# DegV family protein: reading a helical minibinder edit by edit

The target is a DegV family protein from Clostridiaceae.

Target sequence: MNKIYIVTDSTADIPSKFAKEHNVYVLPLTITHKGKTYRDGIDINTEGLLKMLQDEELPKTSQVNPKLFMDLYSNIIKKGGEIISIHLSSGLSGVYQSACIAKDLIGSDKIHIFDSKNVSFGTGLLVYETVRMVESGYTINDIVENLNSLIPRVRMEFVVDTLEYLSKGGRISNVAATVGNLLNIKPIVYTKDGKLEVLDKPRGAKRAYNRMIQYLEEETIDKNLCFCVGNVACTDEANEVIKMIKDTFNINDIYTINAGPSIATYCGPGTIGIYFFTRDEK

Starting binder, the first baseline: MTLMEKMKEAKRLAIEAILDPNLEDEALKEALKQMYGALREVINKSPGDNVPITDEQVERIIELFAEIRANPDGSEETQRELQEILKEVVKDVQ

In silico complex, binder last:
């Protein structure tokens, strides 16, 4: 009976066309650089953000204010709507808590907020599958139950050119910051317990991509759900990784995304991410 | 006040601190949001007798929120103590 509204934040890397076509509400984080603020995906795109990474003062992200959540949630509730709101891991940002504060202040049981325990299209996978469930006519209770089952099944790994931005941004937990790059090391980062940790540090891009494939082989990939490859300003290299995945895993459709500016702030250019669901909880 | 009532009060005070326009320290806001999250989880998941936070911890959390509100520039000591309590509470919650 009640219309279901899907809400996420700009770190989910949901393509703007997809959000528009499927009525996904994307709340922007803000990016601050040299005393000026920019709304992710509104005032700045990834290309503009990457130019800021060339400056001595690096940009910083700020969380979505609880007031933005309150305004959106209140409007939807007044219309008699139900809300599925899916956000960046609480281990990486206060965005999830900002949404929860808004719910506490409104006091409605029609607001369902989810900690994705993930980032980038790891959060986006859950949004993507929620769109499919809503458009297939699932009830709110079925969607909530399915999301709780899906969240622990999200897997993400990504290769970066440097840990510098993640380290300076305080978003990586199991490695001391590496001052100065070792020769051509391509760290592989993954999600563990809602935080980011280094999985491996292969030397060279070719070895890094092969290691990513090897790690995928250790997973039981759920081929009935979305599988995604994303990148920051390195489409040719991402296409190489896509080909390697198709050659190894017999996956027919691979969704592709370009990461938004909030993600680029911490990962930098040259980043390639792989996002999928397993059949097993881990 | 019961422990559950103290936790609900602590959660309310955390919200007030997070929303305080004079609080501009982003690291402190993040710590406050993490403590709010831990309190919320305990309140929502503990219907019975196994509450993984002590009365003394909740009382100290409330005192720390008052100290933060009184001096929103914060001190490194106040921030450090909040994070230490947070680590203990989160370990037992998850």
């Amino acid at each position: 009976m009640n219309k279901i509204y899907i809400v996420t934040d700009s770190t989910a890397d949901i393509p703007s066309k997809f959000a528009k076509e499927h009525n996904v509400y994307v709340l922007p984080l803000t990016i601050t650089h040299k005393g000026k603020t920019y709304r992710d995906g509104i005032d700045i795109n990834t290309e503009g953000l990457l130019k800021m990474l060339q400056d001595e003062e690096l940009p910083k992200t700020s969380q979505v204010n609880p007031k933005l959540f309150m305004d959106l949630y209140s409007n939807i509730i007044k219309k008699g709507g139900e809300i599925i709101s899916i956000h960046l891991s609480s281990g990486l940002s206060g965005v999830y808590q900002s949404a929860c504060i808004a719910k506490d202040l409104i006091g409605s049981d029609k607001i369902h907020i989810f900690d994705s325990k993930n980032v980038s299209f790891g959060t986006g996978l859950l949004v993507y599958e929620t769109v499919r469930m809503v458009e297939s006519g699932y009830t709110i209770n079925d969607i909530v139950e399915n999301l709780n089952s899906l969240i622990p099944r999200v897997r993400m790994e990504f290769v970066v050119d440097t840990l510098e931005y993640l380290s300076k941004g305080g978003r990586i937990s199991n490695v001391a910051a590496t001052v100065g790059n070792l020769l051509n090391i391509k760290p592989i980062v993954y999600t563990k317990d809602g935080k980011l940790e280094v999985l491996d540090k292969p030397r060279g891009a070719k070895r890094a991509y092969n290691r990513m494939i090897q790690y995928l082989e250790e997973e039981t990939i759920d081929k009935n759900l979305c599988f995604c490859v994303g990148n920051v300003a390195c489409t040719d290299e991402a296409n190489e990784v896509i080909k390697m995945i198709k050659d190894t895993f017999n996956i027919n459709d691979i969704y592709t995304i370009n990461a938004g500016p909030s993600i680029a702030t911490y990962c930098g250019p040259g980043t390639i991410g792989i996002y999928f669901f397993t059949r097993d909880e881990k | 006040m019961t422990l559950m009532e103290k936790m609900k009060e602590a959660k309310r005070l955390a919200i007030e601190a997070i929303l305080d326009p004079n609080l501009e320290d982003e690291a402190l806001k993040e710590a406050l949001k993490q403590m709010y999250g831990a309190l919320r989880e305990v309140i929502n998941k503990s219907p019975g007798d196994n509450v993984p936070i002590t009365d003394e911890q909740v009382e100290r959390i409330i005192e720390l929120f008052a100290e933060i509100r009184a001096n929103p520039d914060g001190s490194e000591e106040t921030q450090r103590e909040l994070q230490e309590i947070l680590k203990e509470v989160v370990k037992d919650v998850q």

Structures and outcomes alike are computed here: each ranking rests on a predicted interface, not on a measured affinity, and whether any of these designs really binds is unknown.

## Step 1: Y36W

How is the predicted favourability of binding affected when the binder's Y36 becomes tryptophan?

It goes down, by a large margin, so the baseline stays as it is. Y36 sits in helix 2, where its ring lies against the target's Q97, C100 and I101. Its side chain also hydrogen-bonds to D104 and to the backbone of C100 and I101. With W36 the model settles on no reliable placement, so there are no new contacts to compare. Tryptophan keeps an aromatic ring but is bulkier and lacks tyrosine's hydroxyl, which probably costs the polar half of this contact.

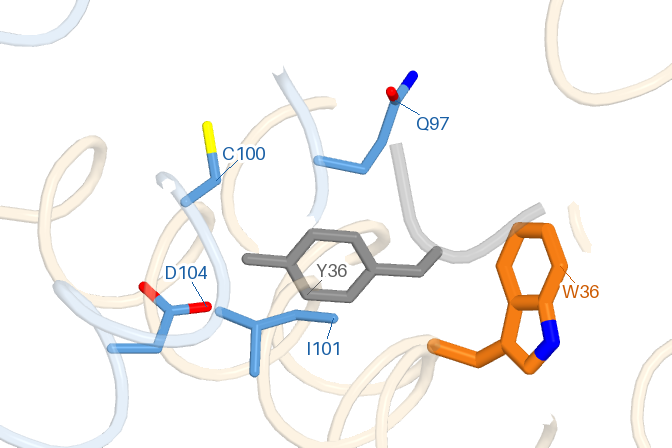
Y36W, with the old side chain in gray, the new one in orange and the target's Q97, C100, I101 and D104 in blue; the variant is laid onto the earlier design's pose. In every panel, a dashed line is a polar contact in that particular model; the text goes by what most predictions agree on, which may be fewer bonds.

## Step 2: Q34P

How should the Q34P variant be ranked against the baseline in predicted binding?

Well below it, and the edit is dropped. Q34 is also in helix 2, and its side chain hydrogen-bonds to the backbone of the target's S90. The proline variant gives no trustworthy docked arrangement, so the fate of that bond can't be read directly. A likely reason for the fall is that proline tends to disrupt a helix when placed within it, and helix 2 carries much of this modelled interface.

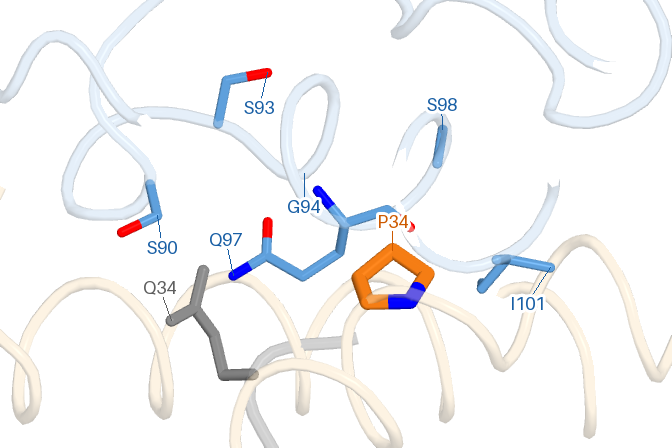
Q34P, laid onto the earlier design's pose, with the target's S90, S93, G94, Q97, S98 and I101 drawn.

## Step 3: I18M

Can I order I18M without worrying about losing binding?

No, binding is predicted to drop, though less severely than in a collapse, and the baseline keeps I18. This residue is in helix 1, where it rests against the target's I101, one greasy side chain against another. Methionine is greasy too, yet the model can't place the variant with confidence. Perhaps its longer, more flexible chain fills the space beside I101 less well than compact, branched isoleucine.

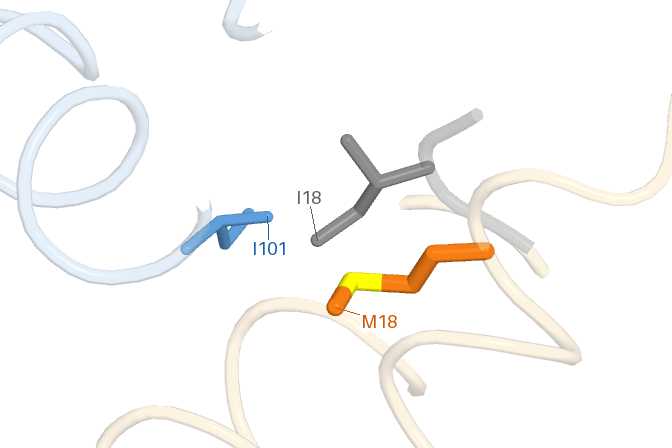
I18M, with the target's I101 drawn.

## Step 4: T78P

How is the predicted favourability of binding affected by T78P?

It goes up, plainly, and P78 is carried forward into the baseline. Position 78 is in helix 4 and makes no lasting contact with the target, either as threonine or as proline. The one recorded gain is elsewhere: the binder's K33, in helix 2, now also lies against the target's P66. The contacts don't really explain the improvement. Any benefit probably comes indirectly, through the binder's own shape, and not from proline meeting the target.

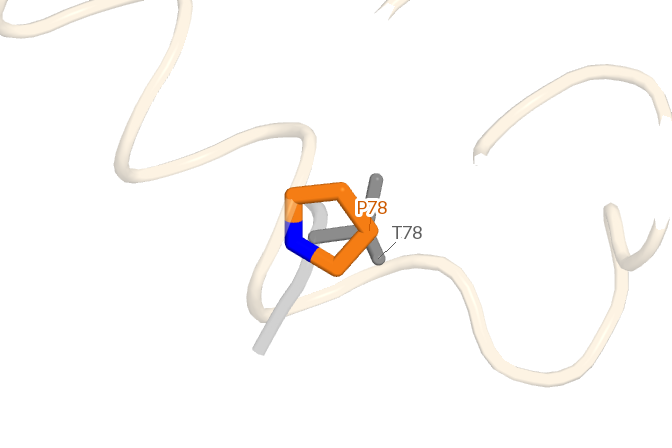
T78P, where no target residue is close enough to be drawn.

## Step 5: K29N

How should K29N be ranked against the baseline, which now holds P78?

Far below it in the prediction, so K29 stays. This result is harder to read than most. K29 lies in helix 2 but has no consistent contact with the target, so no obvious interaction is there to lose. With N29 the predicted complex is no longer dependable. The contacts don't account for the fall; one possibility is that asparagine, a poorer helix former than lysine, weakens helix 2 itself.

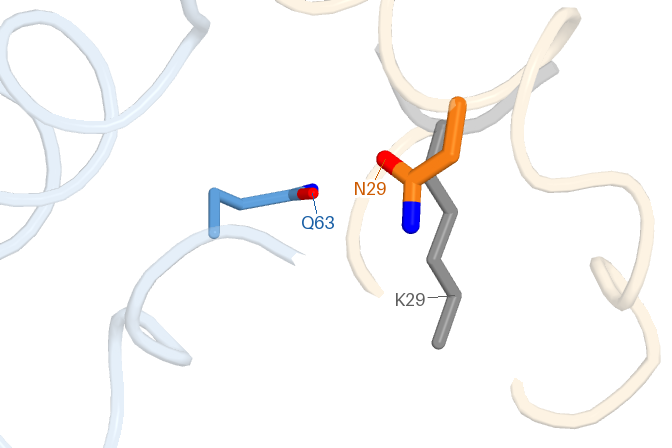
K29N, laid onto the earlier design's pose, with the target's Q63 drawn.

## Step 6: R40H

Can I order R40H without worrying about losing binding?

Yes, binding is predicted to hold about steady, but with no gain the baseline keeps R40. The residue sits in helix 2 and touches the target's C100. Histidine makes the same contact in the model, which fits the level result. The contact with C100 seems not to require arginine's length or its full positive charge.

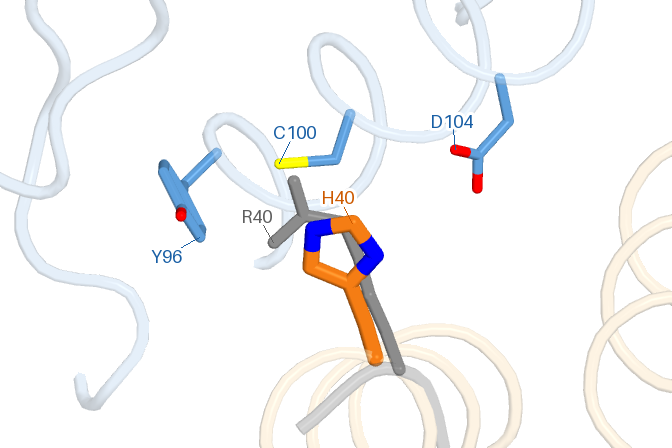
R40H, with the target's Y96, C100 and D104 drawn.

## Step 7: E30D

How is the predicted favourability of binding affected by E30D?

It is about unaffected, and the baseline keeps E30. In helix 2, the side chain of E30 hydrogen-bonds to the backbone of the target's G94. Aspartate, one carbon shorter, hydrogen-bonds to the target's Q63 instead, while the binder's K33 loses its contact with P66. The shorter residue keeps the negative charge and still finds a polar partner, which may be why the ranking barely moves.

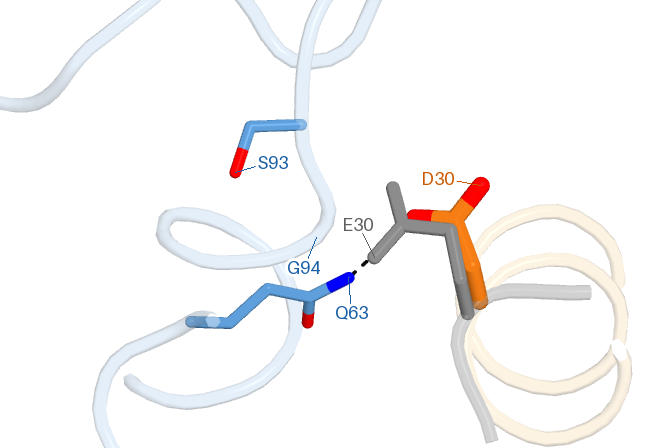
E30D, with the target's Q63, S93 and G94 drawn.

## Step 8: Y36H

How should the Y36H variant be ranked against the baseline in predicted binding?

Far below it, so Y36 remains. The tyrosine still covers Q97, C100 and I101 on the target and keeps its hydrogen bonds to D104 and to the backbone of C100 and I101. With H36 the model offers no pose worth trusting. Histidine is aromatic and polar, but it is smaller than tyrosine and has no hydroxyl, so it probably can't do both of tyrosine's jobs at once.

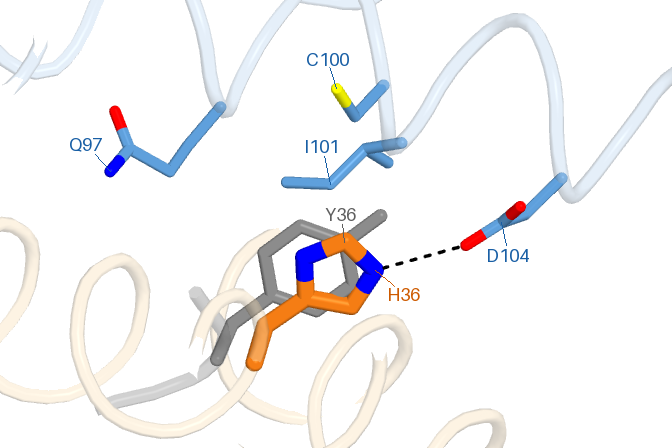
Y36H, with the target's Q97, C100, I101 and D104 drawn.

## Step 9: Y36I

Can I order Y36I without worrying about losing binding?

No, binding is predicted to drop heavily, and the baseline is unchanged. Isoleucine could in principle suit the greasy side of this site, near the target's C100 and I101. It has no polar group, though, so it can't replace the side-chain hydrogen bonds to D104 and to the backbone of C100 and I101. The prediction again yields no clear arrangement, and the missing hydroxyl is a reasonable suspect.

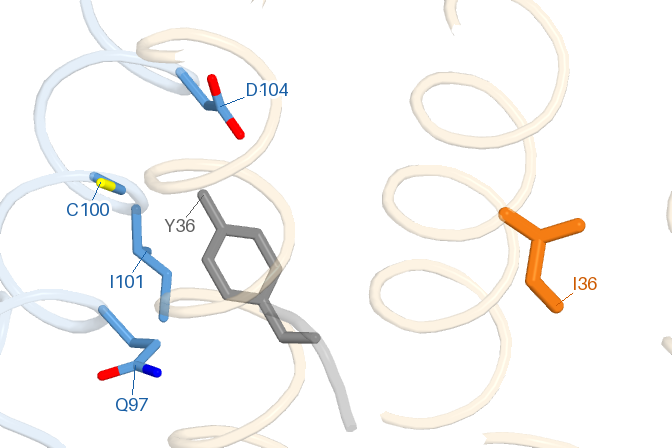
Y36I, laid onto the earlier design's pose, with the target's Q97, C100, I101 and D104 drawn.

## Step 10: E30K

How is the predicted favourability of binding affected by E30K?

It goes down, plainly, and E30 is retained. The glutamate's hydrogen bond to the backbone of the target's G94 disappears, and K30 finds no stable partner on the target. The binder's K33 also loses its contact with P66. Since aspartate holds level at this position, the reversal of charge is the likelier problem, not the change of residue as such.

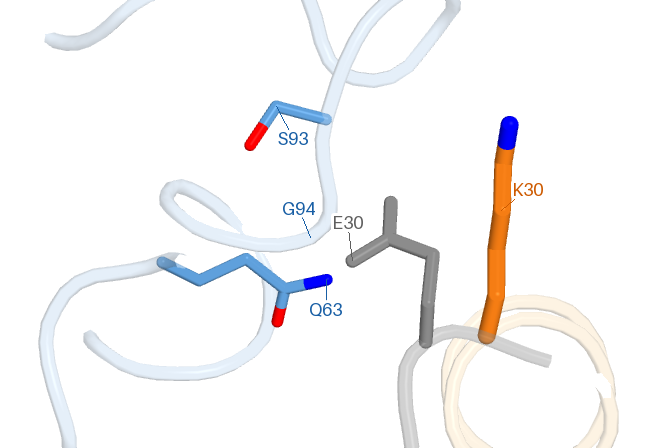
E30K, with the target's Q63, S93 and G94 drawn.

## Step 11: R40E

How should R40E be ranked against the baseline in predicted binding?

Far below it, so R40 stays. The arginine's contact with the target's C100 is lost, and E40 sits close to D104, another negative charge. The binder's Y36 also loses its hydrogen bond to the backbone of I101. Repulsion between the two acids is a plausible cause, and it fits with histidine, which isn't negative, being tolerated here.

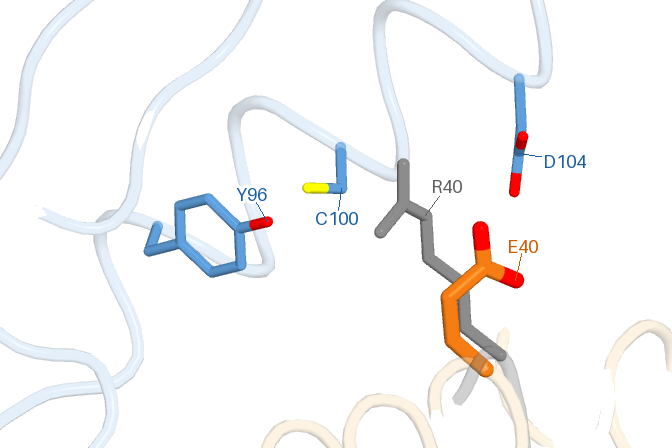
R40E, with the target's Y96, C100 and D104 drawn.

## Step 12: G37N

Can I order G37N without worrying about losing binding?

No, binding is predicted to drop sharply, and the baseline keeps G37. Glycine, in helix 2, only grazes the target's Q97. Asparagine makes a fuller contact with Q97, yet the ranking falls, and the binder's K33 loses its contact with P66. An added contact is therefore no guarantee of a better interface. There may simply be little room for a side chain here.

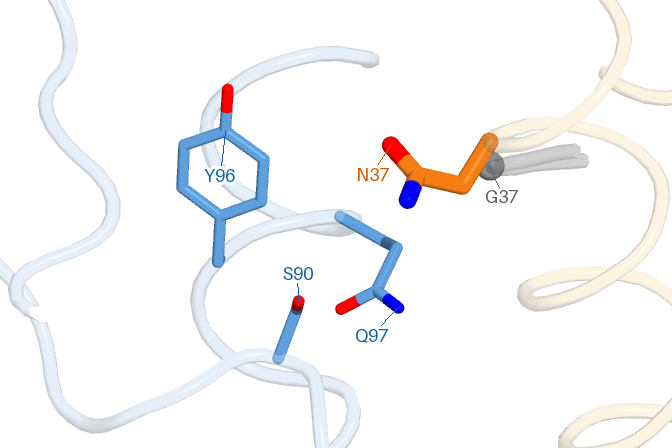
G37N, with the target's S90, Y96 and Q97 drawn.

## Step 13: K33L

How is the predicted favourability of binding affected by K33L?

It goes up, by a large margin, and L33 joins P78 in the baseline. In helix 2, K33 lies against the target's Q63, P66 and G94 and hydrogen-bonds to S98. Leucine gives up that bond and the contact with P66, keeps Q63 and G94, and adds Q97. Elsewhere, the binder's E26 gains a hydrogen bond to S62. An uncharged, greasy side chain probably suits this close-packed spot better than a lysine, whose charge is costly to bury.

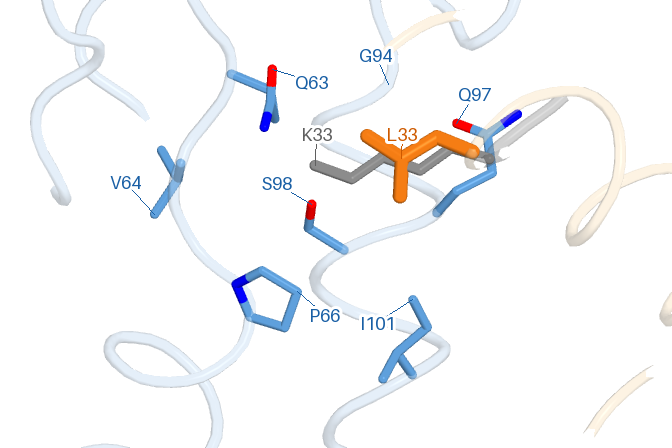
K33L, with the target's Q63, V64, P66, G94, Q97, S98 and I101 drawn.

## Step 14: G37V

How should G37V be ranked against the baseline, which now holds L33 and P78?

Far below it in the prediction, so G37 stays. V37 presses on the target's Q97, the binder's I15 touches D104, and R40 hydrogen-bonds to Q97. Against these gains, E26 loses its bond to S62, E30 loses its bond to the backbone of G94, and L33 loses its contact with Q63. The added bulk at 37 may push helix 2 out of its favored position.

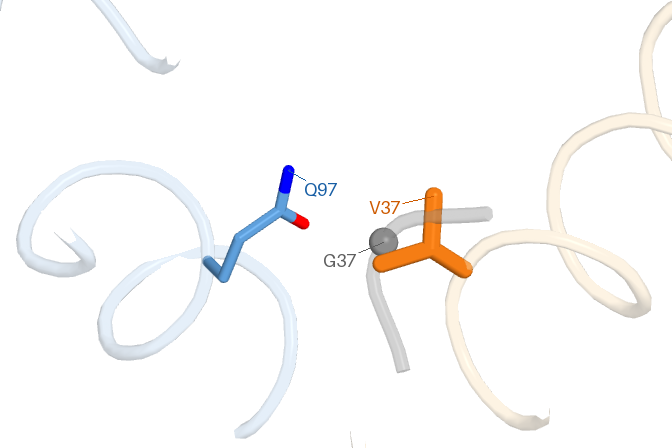
G37V, with the target's Q97 drawn.

## Step 15: R40E, on the newer baseline

Can I order R40E, now alongside L33 and P78, without worrying about losing binding?

No, binding is again predicted to drop by a large margin, and R40 is kept. The contact with the target's C100 goes, and E40 again sits near the negative D104. Y36 loses its hydrogen bond to the backbone of I101, and E26 loses its bond to S62; a new contact between E30 and S93 doesn't rescue the ranking. Charge repulsion remains the simplest reading, whichever residue occupies position 33.

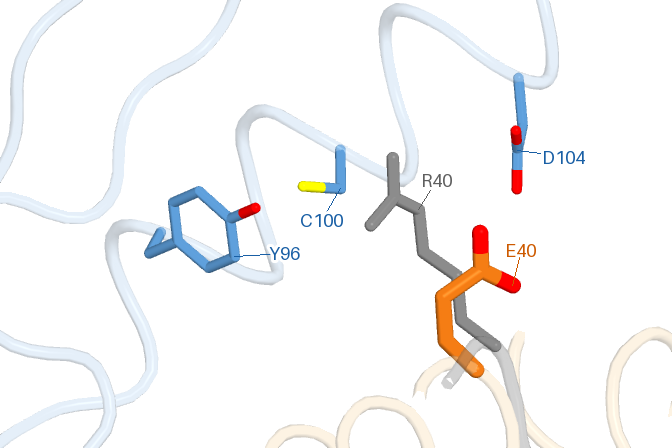
R40E on the newer baseline, with the target's Y96, C100 and D104 drawn.

## Step 16: G37P

How is the predicted favourability of binding affected by G37P?

It goes down, steeply, and the baseline keeps G37. Glycine's slight contact with the target's Q97 is little to lose, but the proline variant has no dependable predicted pose. Proline's tendency to disrupt helices is the probable reason, as helix 2 holds most of the binder's contact residues.

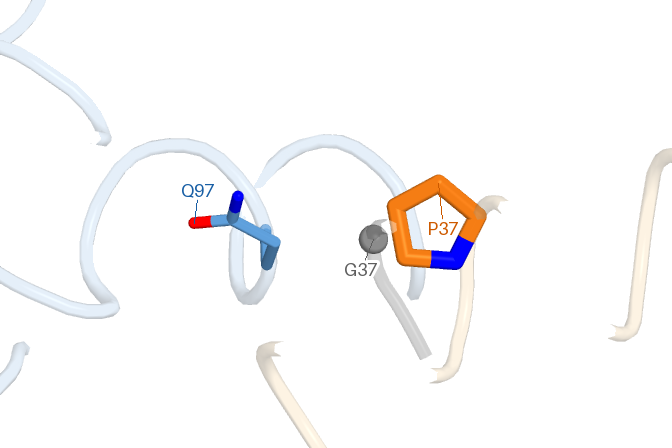
G37P, with the target's Q97 drawn.

## The overall best design

The best design is the baseline carrying T78P and K33L, predicted to rank far better than the start.

Final binder: MTLMEKMKEAKRLAIEAILDPNLEDEALKEALLQMYGALREVINKSPGDNVPITDEQVERIIELFAEIRANPDGSEEPQRELQEILKEVVKDVQ

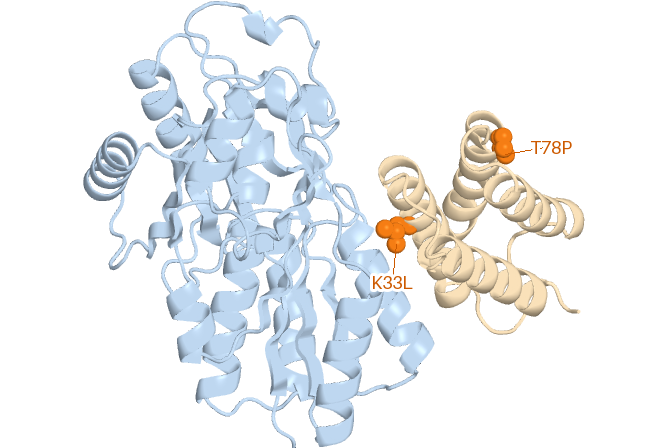
The whole final complex, with the target in pale blue, the binder in pale orange and the side chains that differ from the start as orange spheres.

## What this target wants from a binder

The predictions favor a binder that lays two helices against the target's S90–L105 stretch and the nearby S62, Q63 and P66.

Helix 2 does most of the work. Position 36 calls for tyrosine: it combines a ring against Q97, C100 and I101 with side-chain hydrogen bonds to D104 and the backbone of C100 and I101, and tryptophan, histidine and isoleucine all fall far behind. Position 33 favors greasy leucine over lysine, set against Q63, G94 and Q97. Position 30 wants an acid, since glutamate and aspartate rank level while lysine does worse. Position 40 accepts arginine or histidine beside C100, but glutamate, near D104, fails on both baselines. Position 37 should stay glycine, because asparagine, valine and proline all rank far lower.

At position 34, glutamine reaches the backbone of S90. Only proline was tried there, so the result warns against proline more than it proves glutamine essential. K29 is best left alone, though its contacts don't say why.

In helix 1, I18 is favored over methionine against I101. K11, which forms a salt bridge with D104, I15, which meets I101 and L105, and L19, which meets P66, were never varied, so their importance is inferred from contacts alone.

What to avoid, then, is negative charge near D104, bulk at position 37 and proline within helix 2. T78P shows that a residue away from the interface can also matter in the prediction, for reasons the contacts leave open.